Biochemist: The target is a bacterial DUF1844 domain-containing protein, and the starting design is an 89-residue minibinder.

Target: MSENEKSEKGCCPEGYIRKDDNCVLPEVTFTTLIMSLNSSALFHLGEIQNPETGKAGRDLVLAKHTIDTLQLLKDKTKGNLIDKEEGLLGHVLADLKLRYVKANG

Starting design: DEVIDDAIQFIRFVISLFRRAIRRLRRRRGGGSRRAIRFLRRSFRRLMRQFIKNLEWLIEQRPGNRRYRRILREIEEEEEEIKRELERL

Predicted starting complex, target first:
Amino acid sequence: MSENEKSEKGCCPEGYIRKDDNCVLPEVTFTTLIMSLNSSALFHLGEIQNPETGKAGRDLVLAKHTIDTLQLLKDKTKGNLIDKEEGLLGHVLADLKLRYVKANG
Amino acid sequence: DEVIDDAIQFIRFVISLFRRAIRRLRRRRGGGSRRAIRFLRRSFRRLMRQFIKNLEWLIEQRPGNRRYRRILREIEEEEEEIKRELERL
């Protein structure tokens, strides 16, 4: 995001939200982290491309690395997540593992 | 519900990033190749399908919540708006 996108009229650029007269990115929470890693895994699986750079291409090593990162988070947070956080992480992991197997076969 | 609200916010953030990518392509006369536009359409469709699936899964853990069902419909309308903008490129 460039400085010129911040405001001609005091509005935040696309991809930002207003917080205390500043334009900031969405808050970092466990949920937004999981969804961000979900996107990264889909990118490495070749399911999506990067809209900013146009980069595309399947890299199953990096896909597995991202999925393993999510698995590590699941293992390290066991017993410390609220039910919806745990459920979302499990749901995302199950879906990505299936996609990885399909891409690898 | 804080988890569901966070998911909604992130989805809208992603929609905003694609809207910015569309505007960038629209400003470039001939700068958006048909291949690049096809990639953007495919990426938006696939990513939104995944995120809406995640959101639906979260909402279904609390069936009968009319507010979240209304918000899901709003997100689907936002998705359709971007799809239409992508088709006009």

How does the binder sit?

Structural biologist: Every structure and outcome here is a model's prediction, untested by experiment. The binder lays two helices against the target. In the first, Ala7, Phe10 and Ile11 gather around target Met35, while Phe13 and Phe18 meet target loops. The second runs from target Ile48 and Gln49, past Asn38, to the helix bearing Leu88 and His91.

Biochemist: What happens with A7L, F10L and F39L together?

Structural biologist: Ala7 touches target Met35, Phe10 spans target Thr32, Met35 and Ser36, and Phe39 meets target Gln49. The trio is predicted to impair binding. The leucines keep most of those contacts, but position 10 loses Ser36, and binder Ile11 leaves Met35. The fit around that methionine may suffer, though no replacement can be singled out.

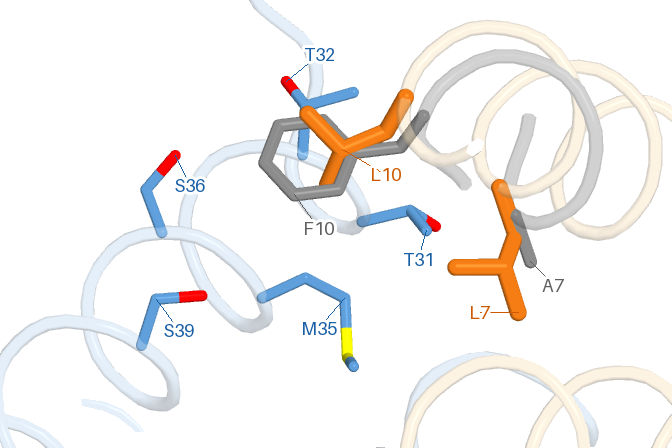
F10L and A7L near target Thr32, Met35 and Ser36, with old side chains gray, new ones orange and target residues blue. Here and below, any dashes link polar atoms that lie close in one sampled model; a bond that most other predictions lack is treated as absent in the text.

Biochemist: And L58R?

Structural biologist: Leu58 rests against target Leu88. With arginine, the design is expected to be a weaker binder. Arg58 still reaches Leu88, but probably brings unwelcome positive charge beside that hydrophobic residue and target Lys84.

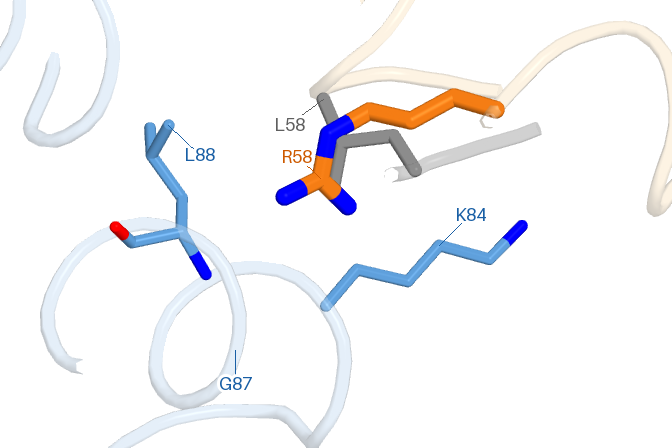
L58R with target Lys84, Gly87 and Leu88.

Biochemist: How about F13Y with Q50N?

Structural biologist: Phe13 lies on target Gly15, Leu25 and Pro26; Gln50 touches target Leu42 and hydrogen-bonds to target Arg99. The pair is predicted to improve binding, and becomes the working design. Tyr13 keeps Gly15 and Pro26, while Asn50 hydrogen-bonds to target Asn38 instead. The shorter amide may suit that partner, but either replacement could be responsible.

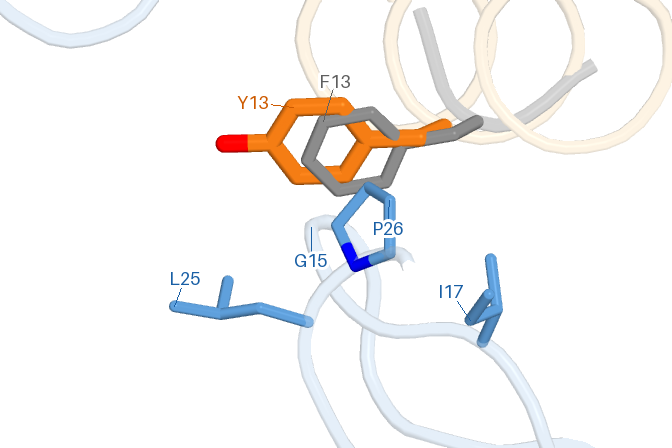
F13Y with target Gly15, Ile17, Leu25 and Pro26.

Biochemist: What do Y13A and F39V do?

Structural biologist: Tyr13 covers target Gly15 and Pro26, and Phe39 now touches target Ile48, Gln49 and Ala56. A much weaker binder is expected. Ala13 contacts Pro26 and target Ile17 but loses Gly15, and Val39 retains only Gln49. Removing two rings plausibly leaves too little surface in contact, though their shares are unresolved.

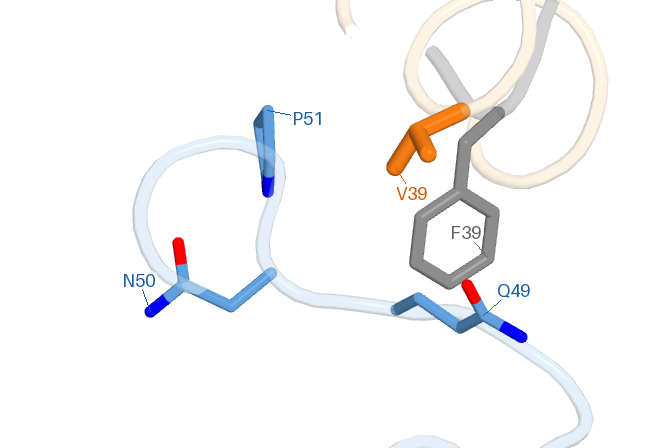
F39V near target Gln49, Asn50 and Pro51, with the old binder laid onto the new pose.

Biochemist: And F18L alone?

Structural biologist: Phe18 sits against target Pro51. Leucine is predicted to impair binding severely, and the binder can no longer be placed reliably. Aromatic faces stack well on proline rings, so hydrophobicity alone may be insufficient here.

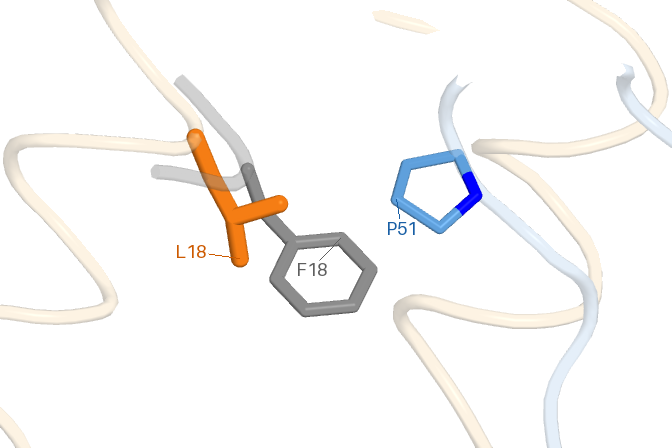
F18L with target Pro51.

Biochemist: What about F18Y with A21L?

Structural biologist: Both original residues touch target Pro51. This variant is expected to be a weaker binder. Tyr18 stays on the proline, but Leu21 meets target Gly54 instead, and binder Leu40 loses Pro51. Either the hydroxyl or the larger leucine could be crowding that corner.

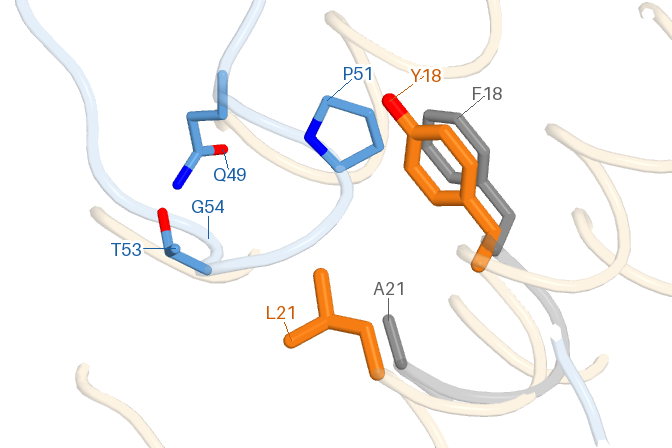
A21L and F18Y with target Gln49, Pro51, Thr53 and Gly54.

Biochemist: How do A7L, R46W and N54S fare?

Structural biologist: Ala7 touches target Met35. Arg46 binds target Glu47 through a salt bridge and a backbone hydrogen bond, while Asn54 touches target Leu88 and hydrogen-bonds to target His91. Together they are predicted to impair binding greatly, leaving no trustworthy arrangement to inspect. Tryptophan cannot form that salt bridge and serine has less reach, but the cause remains open.

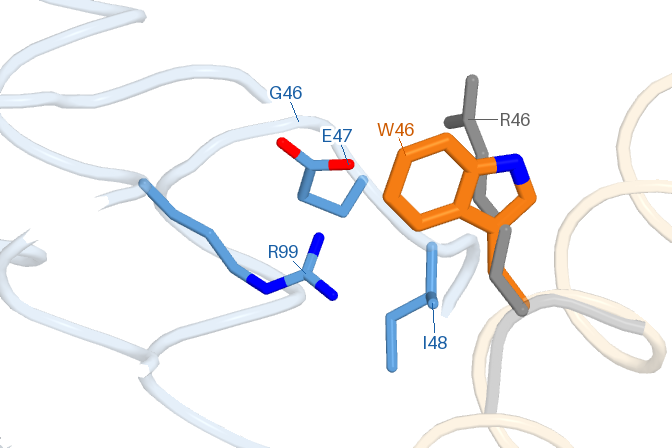
R46W with target Gly46, Glu47, Ile48 and Arg99.

Biochemist: Suppose the replacements are I11M, R23F and F51L.

Structural biologist: Ile11 and Phe51 both contact target Met35, and Arg23 pairs with target Glu14. The result is expected to be a weaker binder. Met11 and Leu51 only graze Met35, and Phe23 finds no lasting partner. Looser packing around the methionine is one plausible cause.

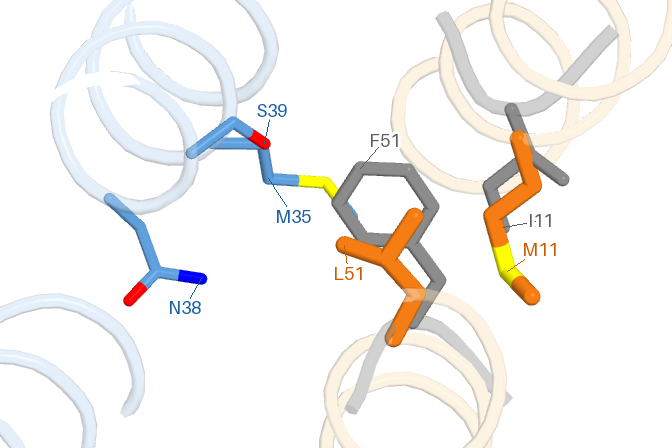
F51L and I11M with target Met35, Asn38 and Ser39.

Biochemist: And D6E, S16R and S43E?

Structural biologist: Asp6 hydrogen-bonds to target Thr29, touches target Thr31 and lies near target Glu27. Ser16 and Ser43 hydrogen-bond to the target backbone at Gly15 and Gln49, respectively, with Ser43 also touching target Ile48. A far weaker binder is expected, and its position is uncertain. All three side chains lengthen, perhaps overfilling places suited to short polar groups.

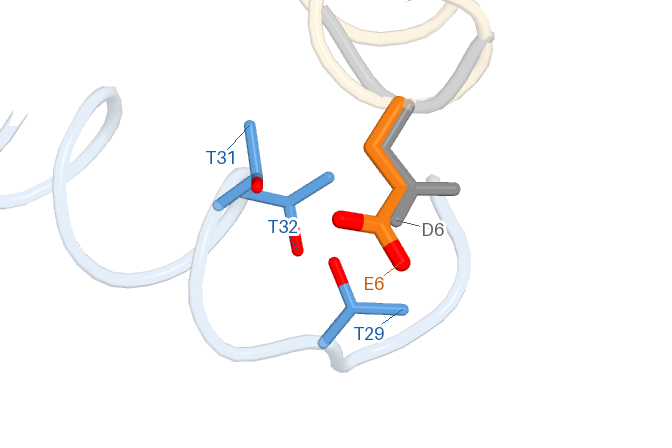
D6E near target Thr29, Thr31 and Thr32, with the variant laid onto the earlier design's pose.

Biochemist: What does F39H do?

Structural biologist: Phe39 contacts target Ile48, Gln49 and Ala56. Histidine is predicted to leave binding about the same, and is not carried forward. It merely brushes Gln49, so those contacts seem dispensable. That points toward Y13A as the costlier partner of F39V, although valine is never tested alone.

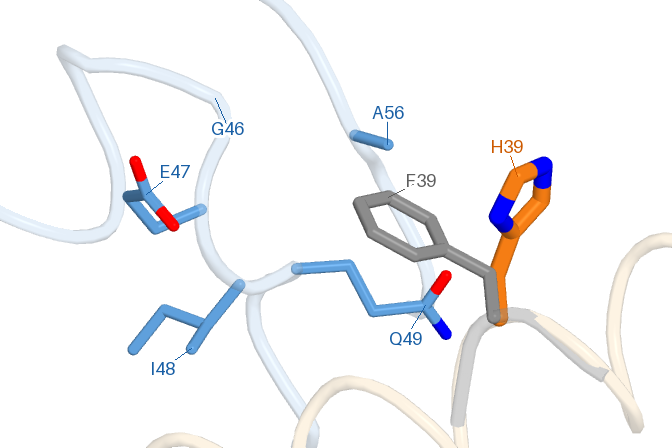
F39H with target Glu47, Ile48, Gln49 and Ala56.

Biochemist: What about L17T with A21M?

Structural biologist: Leu17 lies against target Gly15, and Ala21 against target Pro51. These replacements are predicted to impair binding sharply, with no dependable placement of the binder. Threonine offers less hydrophobic surface and favors helices less, while methionine may crowd the proline. Both trials enlarging Ala21 fare poorly, but neither isolates it.

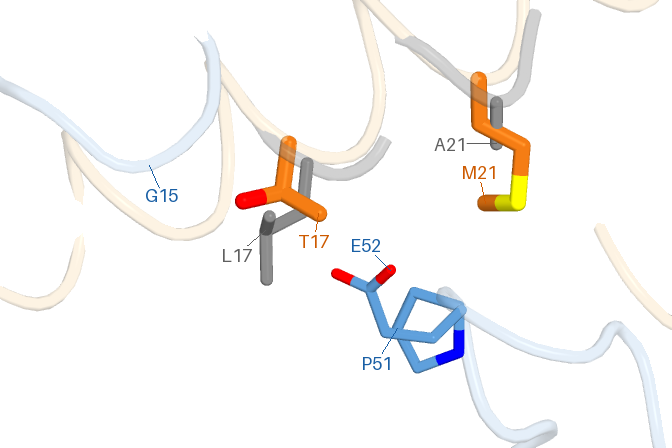
L17T and A21M with target Gly15, Pro51 and Glu52.

Biochemist: And N54Y?

Structural biologist: Asn54 touches target Leu88 and hydrogen-bonds to target His91. With tyrosine, a much stronger binder is expected, and this becomes the working design. The ring spreads across Leu88, His91 and target Val92, while binder Lys53 regains a salt bridge to target Asp95. Covering that largely hydrophobic patch probably outweighs the lost hydrogen bond.

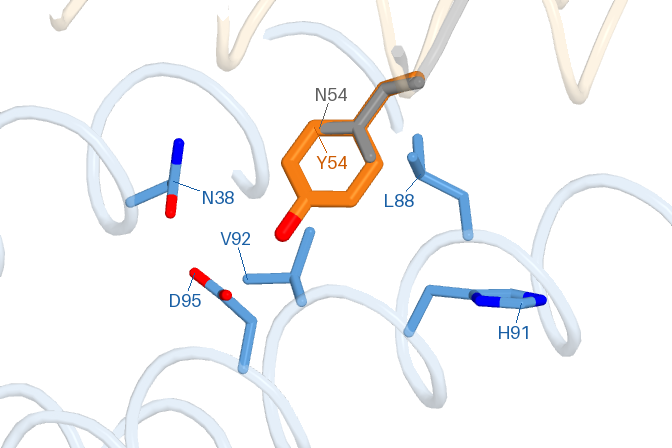
N54Y with target Leu88, His91, Val92 and Asp95.

Biochemist: How does the design respond to R23P, F39Q and R62E?

Structural biologist: Arg23 forms a salt bridge with target Glu14, Phe39 touches target Ile48, Gln49 and Ala56, and Arg62 sits near the like-charged target Lys84. The combination is predicted to improve binding, so all three enter the working design. Pro23 has no persistent target contact and Gln39 only skims Gln49, but Glu62 rests against Lys84. Relieving repulsion is a reasonable explanation, though unproven. Binder Tyr13 also gains a hydrogen bond to the backbone of target Gly15.

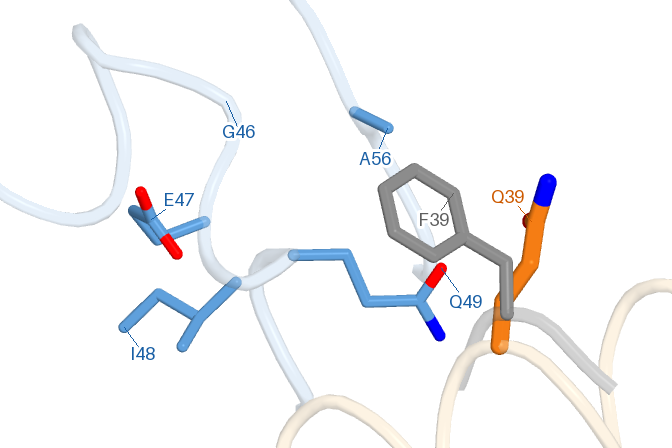
F39Q with target Glu47, Ile48, Gln49 and Ala56.

Biochemist: What about D1S, A36E and N50T?

Structural biologist: Asp1 forms a salt bridge with target Lys84, Ala36 grazes target Gln49, and Asn50 hydrogen-bonds to target Asn38 and touches target Leu42. Predicted binding is essentially unchanged, and the working design stays. Ser1 still touches Lys84, Glu36 reaches target Gly54, and Thr50 makes only faint contacts. The lost polar interactions may be minor, or offset by gains.

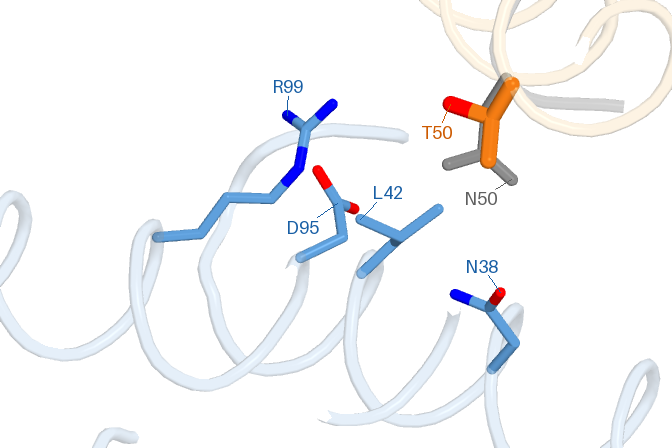
N50T with target Asn38, Leu42, Asp95 and Arg99.

Biochemist: And S43T?

Structural biologist: Ser43 touches target Ile48 and hydrogen-bonds to the backbone of target Gln49. Threonine is predicted to impair binding. It keeps both interactions, so its own contacts don't explain the result. Binder Leu17 and Arg20 both lose target Glu52, hinting that the extra methyl disturbs the fit further away.

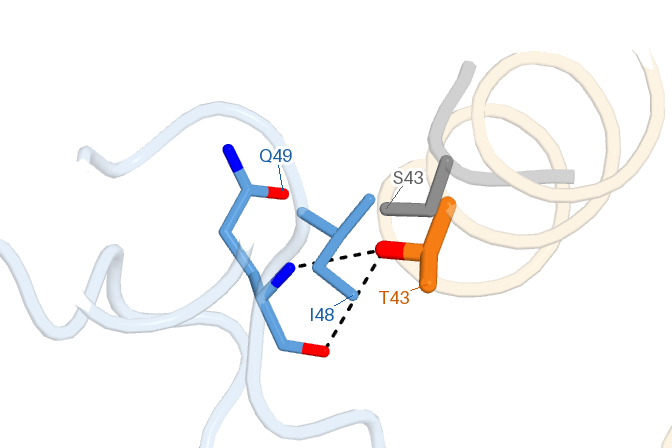
S43T with target Ile48 and Gln49.

Biochemist: What follows from R20Q and Q39T?

Structural biologist: Arg20 hydrogen-bonds to the backbone of target Tyr16 and pairs with target Glu52, while Gln39 brushes target Gln49. The variant is expected to bind about equally well, and is not adopted. Gln20 bonds to the target backbone at Tyr16 and Arg18 and touches target Ile17, perhaps compensating for the salt bridge. Thr39 rests on Gln49.

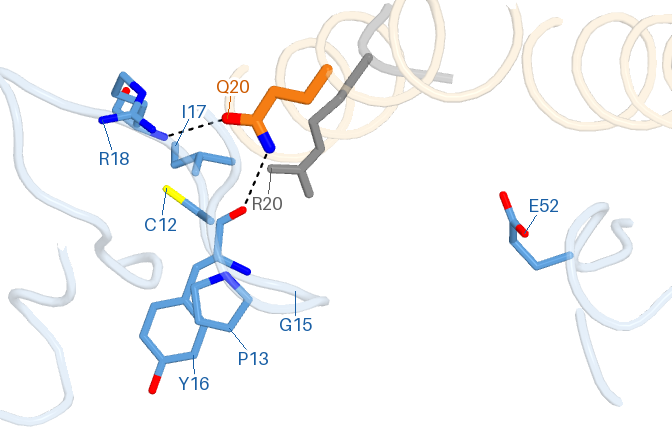
R20Q with target Tyr16, Ile17, Arg18 and Glu52.

Biochemist: How about Q9E, Y13F and N50R?

Structural biologist: Gln9 hydrogen-bonds to the backbone of target Glu27. Tyr13 does likewise with target Gly15 and touches target Ile17 and Pro26, while Asn50 engages target Asn38 and Leu42. A weaker binder is expected. All three hydrogen bonds disappear, although Phe13 keeps its packing. Glu9 now sits near Glu27 and Arg50 near target Arg99, so repulsion may contribute too.

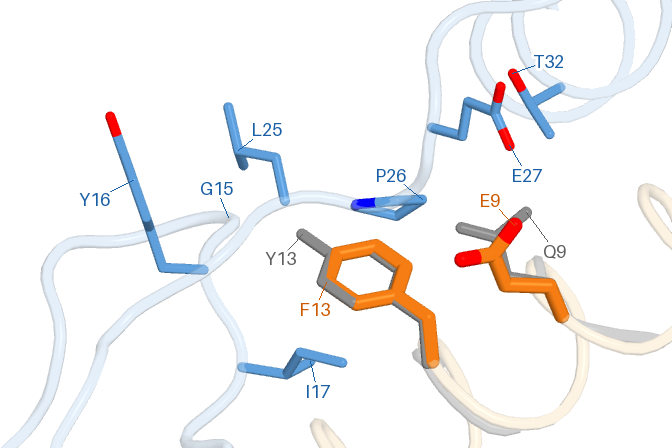
Y13F and Q9E with target Gly15, Ile17, Pro26 and Glu27.

Biochemist: And F18I, R24Y and R46L?

Structural biologist: Phe18 lies on target Pro51, Arg24 grazes Pro51 and target Glu52, and Arg46 hydrogen-bonds to the backbone of target Glu47. The set is predicted to impair binding greatly. The binder shifts, Ile18 and Tyr24 hold no stable target contacts, and Leu46 meets target Leu42. Given F18L, losing the ring is a likely contributor.

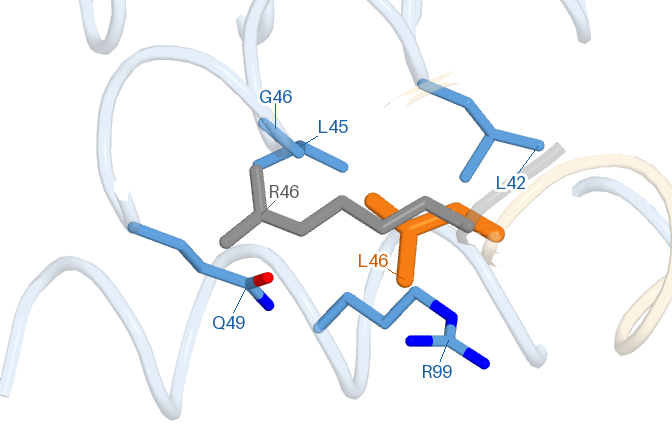
R46L near target Leu42, Leu45, Gly46 and Gln49, with the old binder laid onto the new pose.

Biochemist: Which design comes out best overall?

Structural biologist: The working design carrying F13Y, R23P, F39Q, Q50N, N54Y and R62E. It is expected to be a much stronger binder than the start, and its interface is modelled with confidence.

Final design: DEVIDDAIQFIRYVISLFRRAIPRLRRRRGGGSRRAIRQLRRSFRRLMRNFIKYLEWLIEQEPGNRRYRRILREIEEEEEEIKRELERL

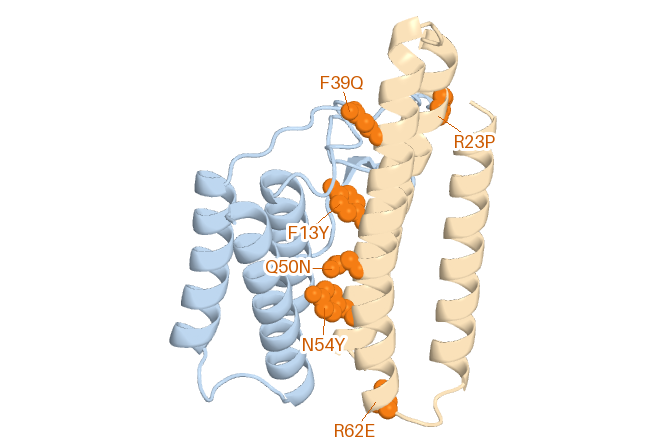
The whole final complex, with the target pale blue, the binder pale orange and side chains that differ from the start as orange spheres.

Biochemist: So what does this target want from a binder?

Structural biologist: The clearest predictions favor two aromatic side chains: tyrosine at binder position 54, over target Leu88, His91 and Val92, and phenylalanine at 18, against target Pro51. Combined replacements also suggest keeping a ring at 13, beside target Gly15 and Pro26, and retaining Ala7, Phe10, Ile11 and Phe51 around target Met35.

Short polar residues appear to suit binder positions 6, 43 and 50, with serine preferred to threonine at 43. Position 39 tolerates several polar side chains, and glutamine seems acceptable at 20.

The predictions disfavor aliphatic residues at 18 and arginine at 58. More tentatively, they argue against bulk at 21 and against placing like charges beside target Glu27, Lys84 or Arg99.